# Designing a nanobody against the ribonuclease P protein component

Target, ribonuclease P protein component: MRVRSGKHFERAYRQGSRARAEQLLVVAMENGLGTTRLGLSVGKRIWKHAHRRNRVRRVFREAFRLTYQDLPEGVDLILIPASSQLEPDLEQVKRELVMLAHKAHQRLLQKQAESEDPA

Starting nanobody, numbered sequentially along the chain: QVQLQESGGGLVQAGGSLRLSCAASGSSLYILLGGWYRQAPGKEREFVATITDDGNTFYADSVKGRFTISRDNAKNTVYLQMNSLKPEDTAVYYCAVLFVEDGDIPNIPGYWGQGTQVTVSS

Predicted starting complex, target first:
């Protein structure tokens, strides 16, 4: 028997817990751990040139490593380049990552609180 | 327009296994992120697992080692293999995906499935 999907489930999940700036899109998800983990979404269907993909991966990983202590705790962060043609700048990615991770995390917390509150 | 079809739910004895599928139908879409969430009656929605187009996987602590998320890009399908099921895994499982249209990375909202019931009896 199927469980019917409710409108508030669709609204709560449809927008996701994410934030975007010039170079970076960050998706935040709860992980239930005491640590924060990195995921990358730089697949070859969208980012077709291997050298460009590898450079983006290197810069995103380095940005995460260098800013780890400034990121929210207990979240998984999926980093997605903001365009298929991104030429990443490490210092800009570092600034965006910290800002976007906190913004996405706050949005995740706000969505959970809103779905618990009566209308 | 994107449609998600979840399947594979049902009733199973504790210790058993189920495989959930989430097939996306629609022209020219590519799954960047695929994931599963679940909600038991009277409880908050909780994250279960996600997989990126780069092959990275993430699991909630409560399912790690028992559940495996995977994807088949040719079929635009995300799977959740659930092993060693426990009564506490009983919930409605929702597929969630983030799509990209061909050649563009806009602010695309995520899409959710209708949910599939998983019931684990003791």
């Amino acid at each position: 028997m199927r469980v019917r999907s409710g409108k508030h489930f669709e609204r709560a999940y449809r927008q996701g817990s994410r934030a975007r700036a010039e170079q970076l899109l960050v998706v935040a998800m709860e992980n239930g751990l005491g640590t924060t983990r990195l995921g990358l979404s730089v697949g070859k269907r969208i980012w077709k040139h291997a050298h460009r993909r590898n450079r983006v991966r290197r810069v995103f990983r380095e940005a995460f490593r260098l800013t780890y202590q400034d990121l929210p705790e207990g979240v998984d962060l999926i980093l997605i380049p903001a365009s298929s043609q991104l030429e990443p700048d490490l210092e800009q990615v570092k600034r965006e990552l910290v800002m976007l991770a906190h913004k996405a995390h706050q949005r995740l917390l706000q969505k959970q609180a809103e779905s618990e509150d009566p209308a | 327009q994107v449609q998600l079809q979840e399947s594979g739910g049902g009733l199973v004895q504790a210790g058993g296994s189920l495989r959930l599928s989430c097939a996306a139908s629609g022209s020219s879409l590519y799954i960047l992120l695929g994931g599963w969430y679940r909600q038991a009656p009277g409880k908050e929605r909780e994250f279960v697992a996600t997989i990126t187009d780069d092959g990275n996987t993430f699991y909630a602590d409560s399912v790690k080692g028992r559940f495996t998320i995977s994807r088949d890009n040719a079929k635009n399908t995300v799977y959740l293999q659930m092993n060693s099921l426990k009564p506490e895994d009983t919930a409605v499982y929702y597929c969630a995906v983030l799509f990209v249209e061909d050649g563009d990375i806009p602010n695309i909202p995520g899409y959710w499935g209708q949910g599939t019931q998983v019931t684990v009896s003791s």

Every structure here is computed, and every verdict on binding is a prediction drawn from a modelled interface.

## CDR2, CDR3 and the target's strands

The starting nanobody is our first template. Do arginine in place of its Thr52 and glutamine in place of Gly110 do anything to binding?

Result: Yes, they greatly weaken predicted binding. In the template, Thr52 hydrogen-bonds to the target's Leu40 backbone and nestles against Leu40, Ser41 and Ile78, while Gly110 grazes target Tyr13 and Arg18. The candidate has no reliable pose. Arginine may crowd threonine's site, though either substitution could be responsible.

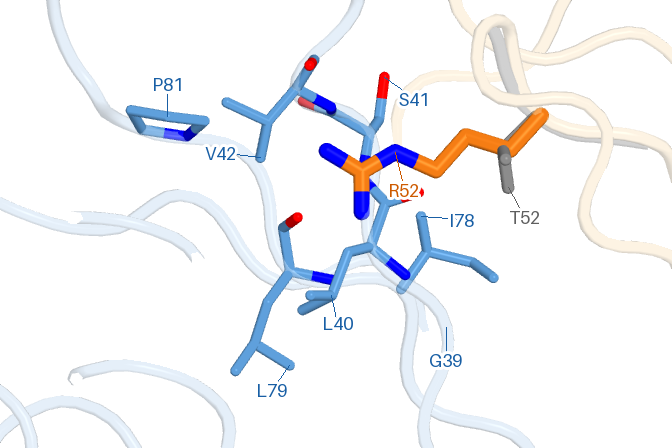
Arginine in place of Thr52, overlaid on the template's pose near target Leu40, Ser41 and Ile78, with the old side chain gray, the new orange and the target blue. Here and below, any dashes link polar atoms that lie close in one sampled model; the text follows the consensus of the predictions, so the two can differ.

Is aspartate in place of Gly110 a gain or a loss?

Result: A predicted loss. Aspartate forms a salt bridge with target Arg18, but the pose shifts. Perhaps accommodating a side chain here costs more than the charge pair returns.

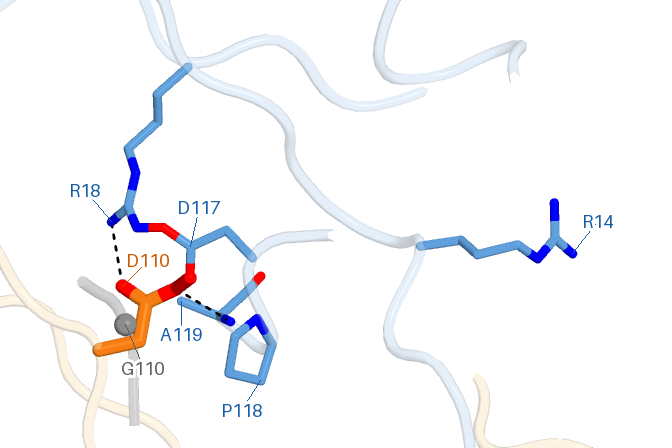
Aspartate in place of Gly110, with target Arg14 and Arg18.

True or false: with lysine in place of Phe58, glutamine in place of Leu98 and valine in place of Ile105, the nanobody binds less well.

Result: True, far less well by prediction. Phe58 normally covers target Arg37, Leu38, Gly39, Asp76 and Ile78. Ile105 lies against target Ile46, Trp47, Ser83 and Ser84, and Leu98 makes only glancing contact. No dependable pose emerges. Trading the broad ring for a positive charge beside Arg37 is one plausible cause.

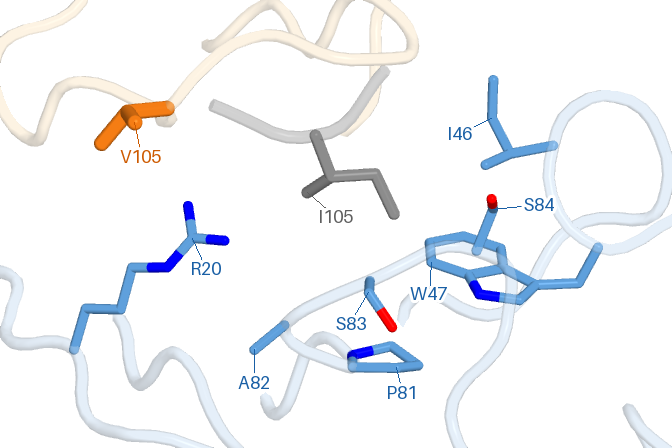
Valine in place of Ile105, overlaid on the template's pose near target Ile46, Trp47 and Ser83.

## CDR1 and its neighbours at the interface

Does aspartate in place of Tyr30 affect binding at all?

Result: Yes, predicted binding falls sharply. Tyrosine rests on Arg45 and Ile46 in a target loop. Aspartate could in principle pair with that arginine, but the candidate cannot be placed reliably, so contacts cannot explain the drop.

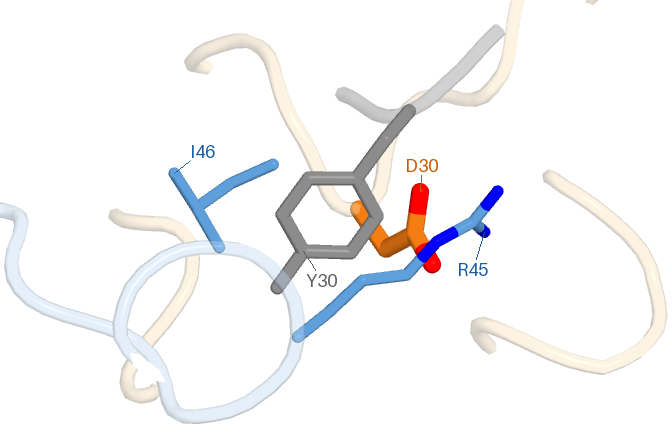
Aspartate in place of Tyr30, overlaid on the template's pose beside target Arg45 and Ile46.

Would you call methionine in place of Leu32, with aspartate in place of Phe58, a gain or a loss?

Result: A large predicted loss, with the pose uncertain. The template's Leu32 contacts target Trp47 and Ile80. Methionine preserves its greasy character, whereas aspartate discards Phe58's ring and could repel target Asp76. That makes position 58 the likelier suspect, without proving it.

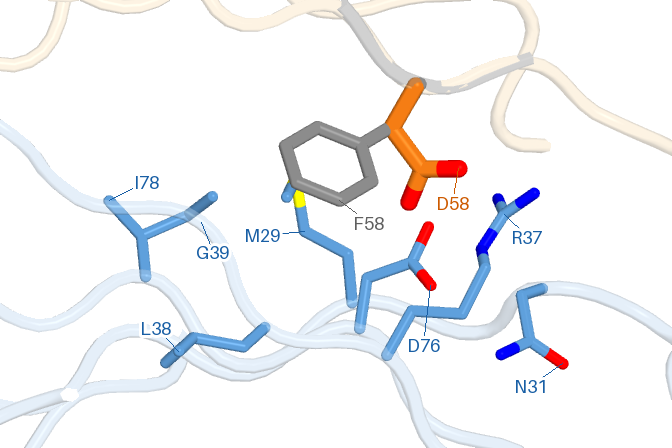
Aspartate in place of Phe58, overlaid on the template's pose near target Arg37, Asp76 and Ile78.

True or false: proline in place of Tyr30, methionine in place of Leu32 and valine in place of Pro109 weaken binding.

Result: True, the predicted drop is steep. No trustworthy pose remains. The template's Pro109 only brushes target Arg18, but the other two substitutions alter CDR1's hold on the target's Arg45–Trp47 stretch. Adding one proline and removing another may also reshape both loops.

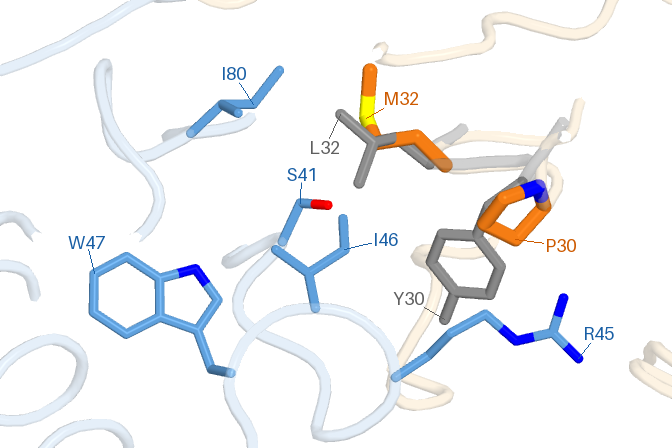
Proline in place of Tyr30 and methionine in place of Leu32, with target Arg45, Ile46, Trp47 and Ile80.

## CDR3 and the target's loops

Does arginine in place of Pro106 change binding?

Result: Yes, it strengthens predicted binding, and this candidate becomes the template. Proline's backbone hydrogen-bonds to target Arg20, whereas arginine hardly reaches that residue. The contacts do not explain the gain, though releasing proline's backbone constraint might help.

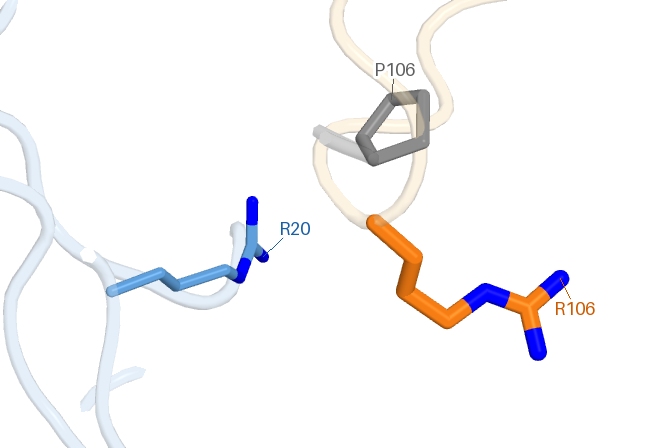
Arginine in place of Pro106, beside target Arg20.

Gain or loss: phenylalanine in place of Leu33, with tyrosine in place of Ala96?

Result: Seemingly a heavy loss, and the model settles on no pose. The template's Leu33 sits against target Ile78, and Ala96 skims target Tyr13. Either new ring may need more room than is available.

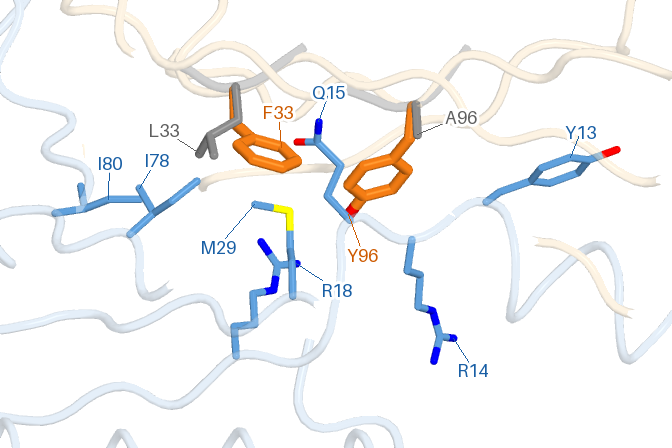
Phenylalanine in place of Leu33 and tyrosine in place of Ala96, overlaid on the template's pose near target Tyr13 and Ile78.

True or false: tyrosine in place of Ala96, phenylalanine in place of Val100 and aspartate in place of Ile105 leave binding weaker.

Result: True, it is predicted to be much weaker. In the template, Val100 meets target Ile46, and Ile105 meets target Trp47 and Ser83. The new pose is unresolved. Burying a charge against tryptophan could be costly, but so could the added rings.

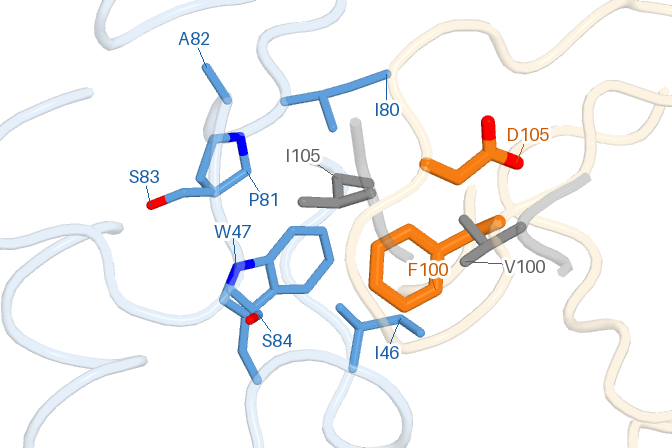
Aspartate in place of Ile105 and phenylalanine in place of Val100, overlaid on the template's pose near target Ile46 and Trp47.

## Across the three binding loops

Now that the template carries Arg106, what does aspartate in place of Tyr30 do?

Result: Very little; it is predicted to be neutral and is not kept. A salt bridge to target Arg45 replaces tyrosine's packing on Arg45 and Ile46, apparently an even trade. The nanobody's Leu32 gains contact with target Ile80, while its Asp54 loses target Leu40. Given the earlier outcome, a substitution's predicted effect can depend on its background.

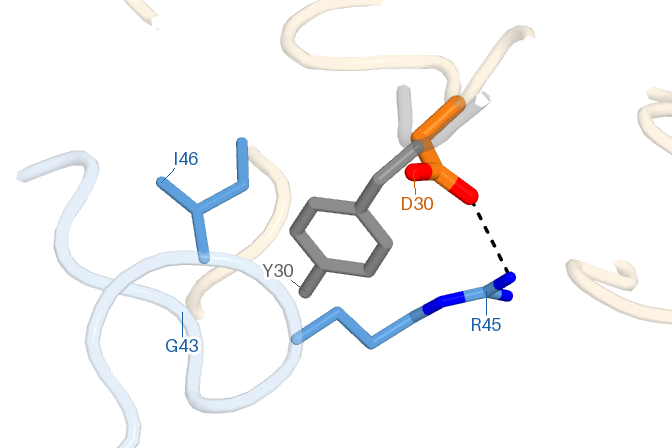
Aspartate in place of Tyr30, with target Gly43, Arg45 and Ile46.

Do tyrosine in place of Leu33, histidine in place of Thr50 and tryptophan in place of Ile105 add up to a gain or a loss?

Result: A large computed loss. Each ring reaches further: Tyr33 adds target Met29, His50 adds Ile78, and Trp105 adds Ile46, Ile80 and Ala82. But the pose moves, the backbone hydrogen bond from position 105 to target Arg20 disappears, and the nanobody's Asp53, Asp54 and Val100 lose contacts. The added bulk seems to disturb the fit.

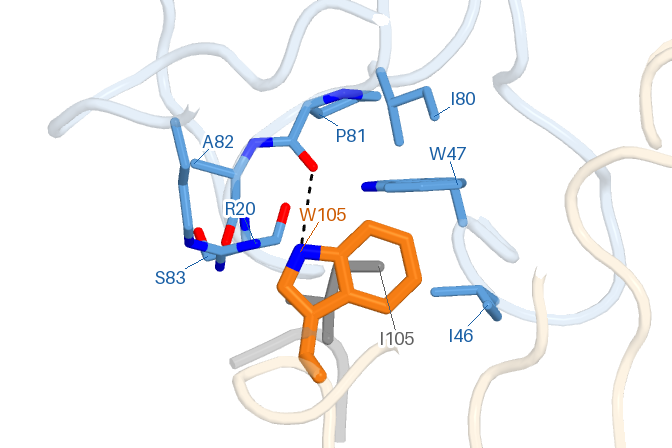
Tryptophan in place of Ile105, with target Arg20, Ile46, Trp47 and Ile80.

True or false: with isoleucine in place of Leu33, glutamate in place of Thr52 and methionine in place of Phe58, binding suffers.

Result: True, and severely in the prediction. Ile33 keeps target Ile78 and adds Ser41. Glu52 retains the bond to the target's Leu40 backbone but loses Ser41 and Ile78, and Met58 touches only Arg37. As the pose shifts, the nanobody's Asp54 loses its bond to the target's Val42 backbone. CDR2's loosened grip probably matters most.

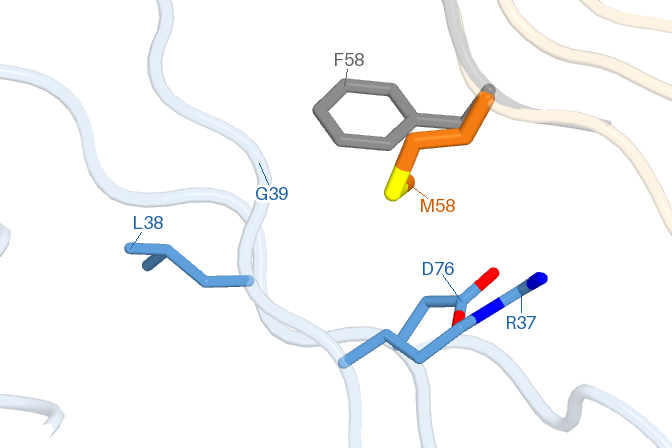
Methionine in place of Phe58, with the old binder overlaid on the new pose near target Arg37, Leu38, Gly39 and Asp76.

Do aspartate in place of Asn56 and lysine in place of Pro109 make any difference?

Result: Yes, predicted binding improves, and both enter the template. Asp56, shaped like asparagine, keeps the contact with target Gly39 and the bond to Leu40's backbone. Lys109 brushes target Arg18, where proline had no steady partner. The nanobody's Leu98 and Ile105 gain target Val27 and Ile80 respectively, while Val100 loses Ile46. CDR3 may sit better, but neither substitution can claim sole credit.

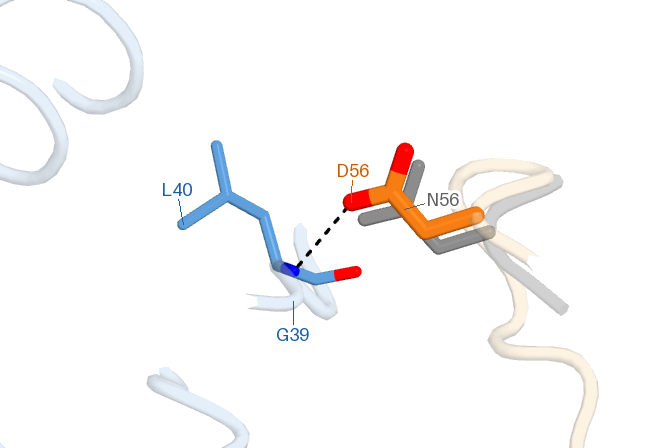
Aspartate in place of Asn56, beside target Gly39 and Leu40.

What about valine in place of Asp53, proline in place of Ala96 and leucine in place of Gly110: gain or loss?

Result: A predicted loss. Valine still touches target Ser41 and Gly43, bonding to Ser41 through its backbone, but lacks aspartate's hydrogen bond to the Gly43 backbone. Pro96, like alanine, has no steady partner, and Leu110 grazes target Tyr13 instead of Arg18. The pose shifts, adding CDR1 contacts but costing Asp54 and Leu98 one each. Losing the carboxylate or the glycine could contribute.

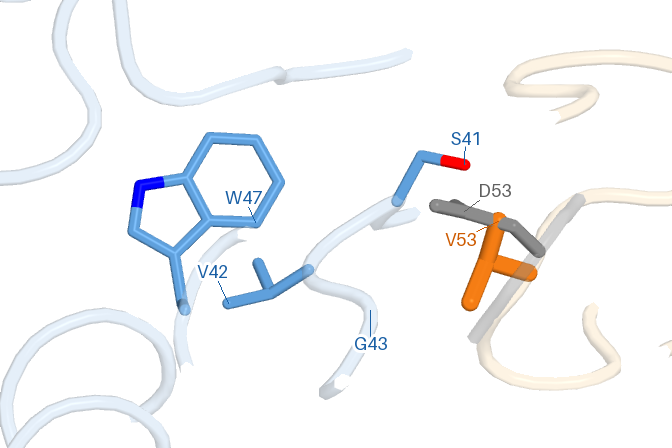
Valine in place of Asp53, with target Ser41, Val42 and Gly43.

True or false: aspartate in place of Tyr30, isoleucine in place of Leu33 and leucine in place of Ile105 weaken binding.

Result: False; the candidate is predicted to bind better and becomes the template. Asp30 forms a salt bridge with target Arg45 while keeping contact with Ile46. Ile33 adds target Val27 to Ile78. Leu105 retains its backbone bond to target Arg20, gives up Ile80 and gains Ile46, Ala82 and Ser84. The two same-size swaps may refine the packing, although the gain belongs to all three together.

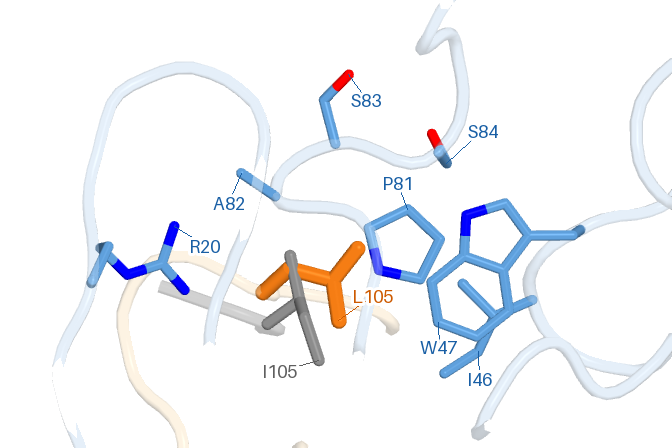
Leucine in place of Ile105, with target Arg20, Ile46, Trp47 and Ala82 to Ser84.

## The whole interface

The best design carries Asp30, Ile33, Asp56, Leu105, Arg106 and Lys109, and is predicted to bind far better than the starting nanobody: QVQLQESGGGLVQAGGSLRLSCAASGSSLDILIGGWYRQAPGKEREFVATITDDGDTFYADSVKGRFTISRDNAKNTVYLQMNSLKPEDTAVYYCAVLFVEDGDLRNIKGYWGQGTQVTVSS

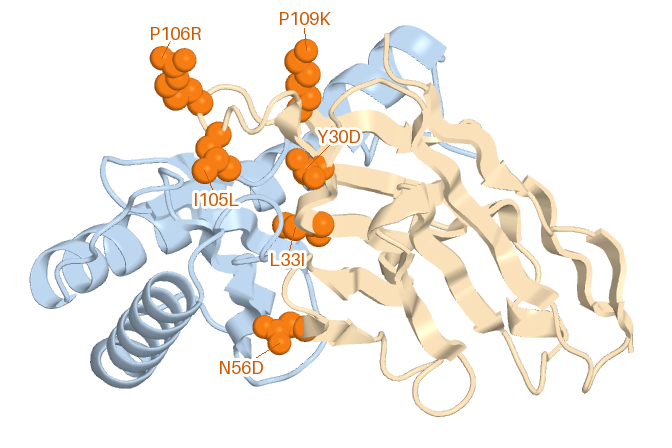
The final complex, with the target pale blue, the nanobody pale orange and the substituted side chains as orange spheres.

What does this target want? The predictions favor a CDR2 fitted closely along target residues 37–43. That means a compact Thr52 and an Asp53 for hydrogen bonding, Asp54 paired with target Arg57, aspartate or asparagine at 56, and Phe58's broad ring.

They also favor medium-sized aliphatic side chains at nanobody positions 32, 33 and 105, facing target Val27, Ile46, Trp47, Ile78 and Ile80. Asp30 can pair with target Arg45, but its value depends on context. Arginine is preferred to proline at 106, for reasons the contacts leave open.

The substitutions to avoid are rings at 33, 96 or 105, long charged side chains at 52, and replacements for Phe58 or Gly110, though most of that evidence comes from combinations. On this target, an extra contact or salt bridge seems to be worth little if it displaces the rest of the interface.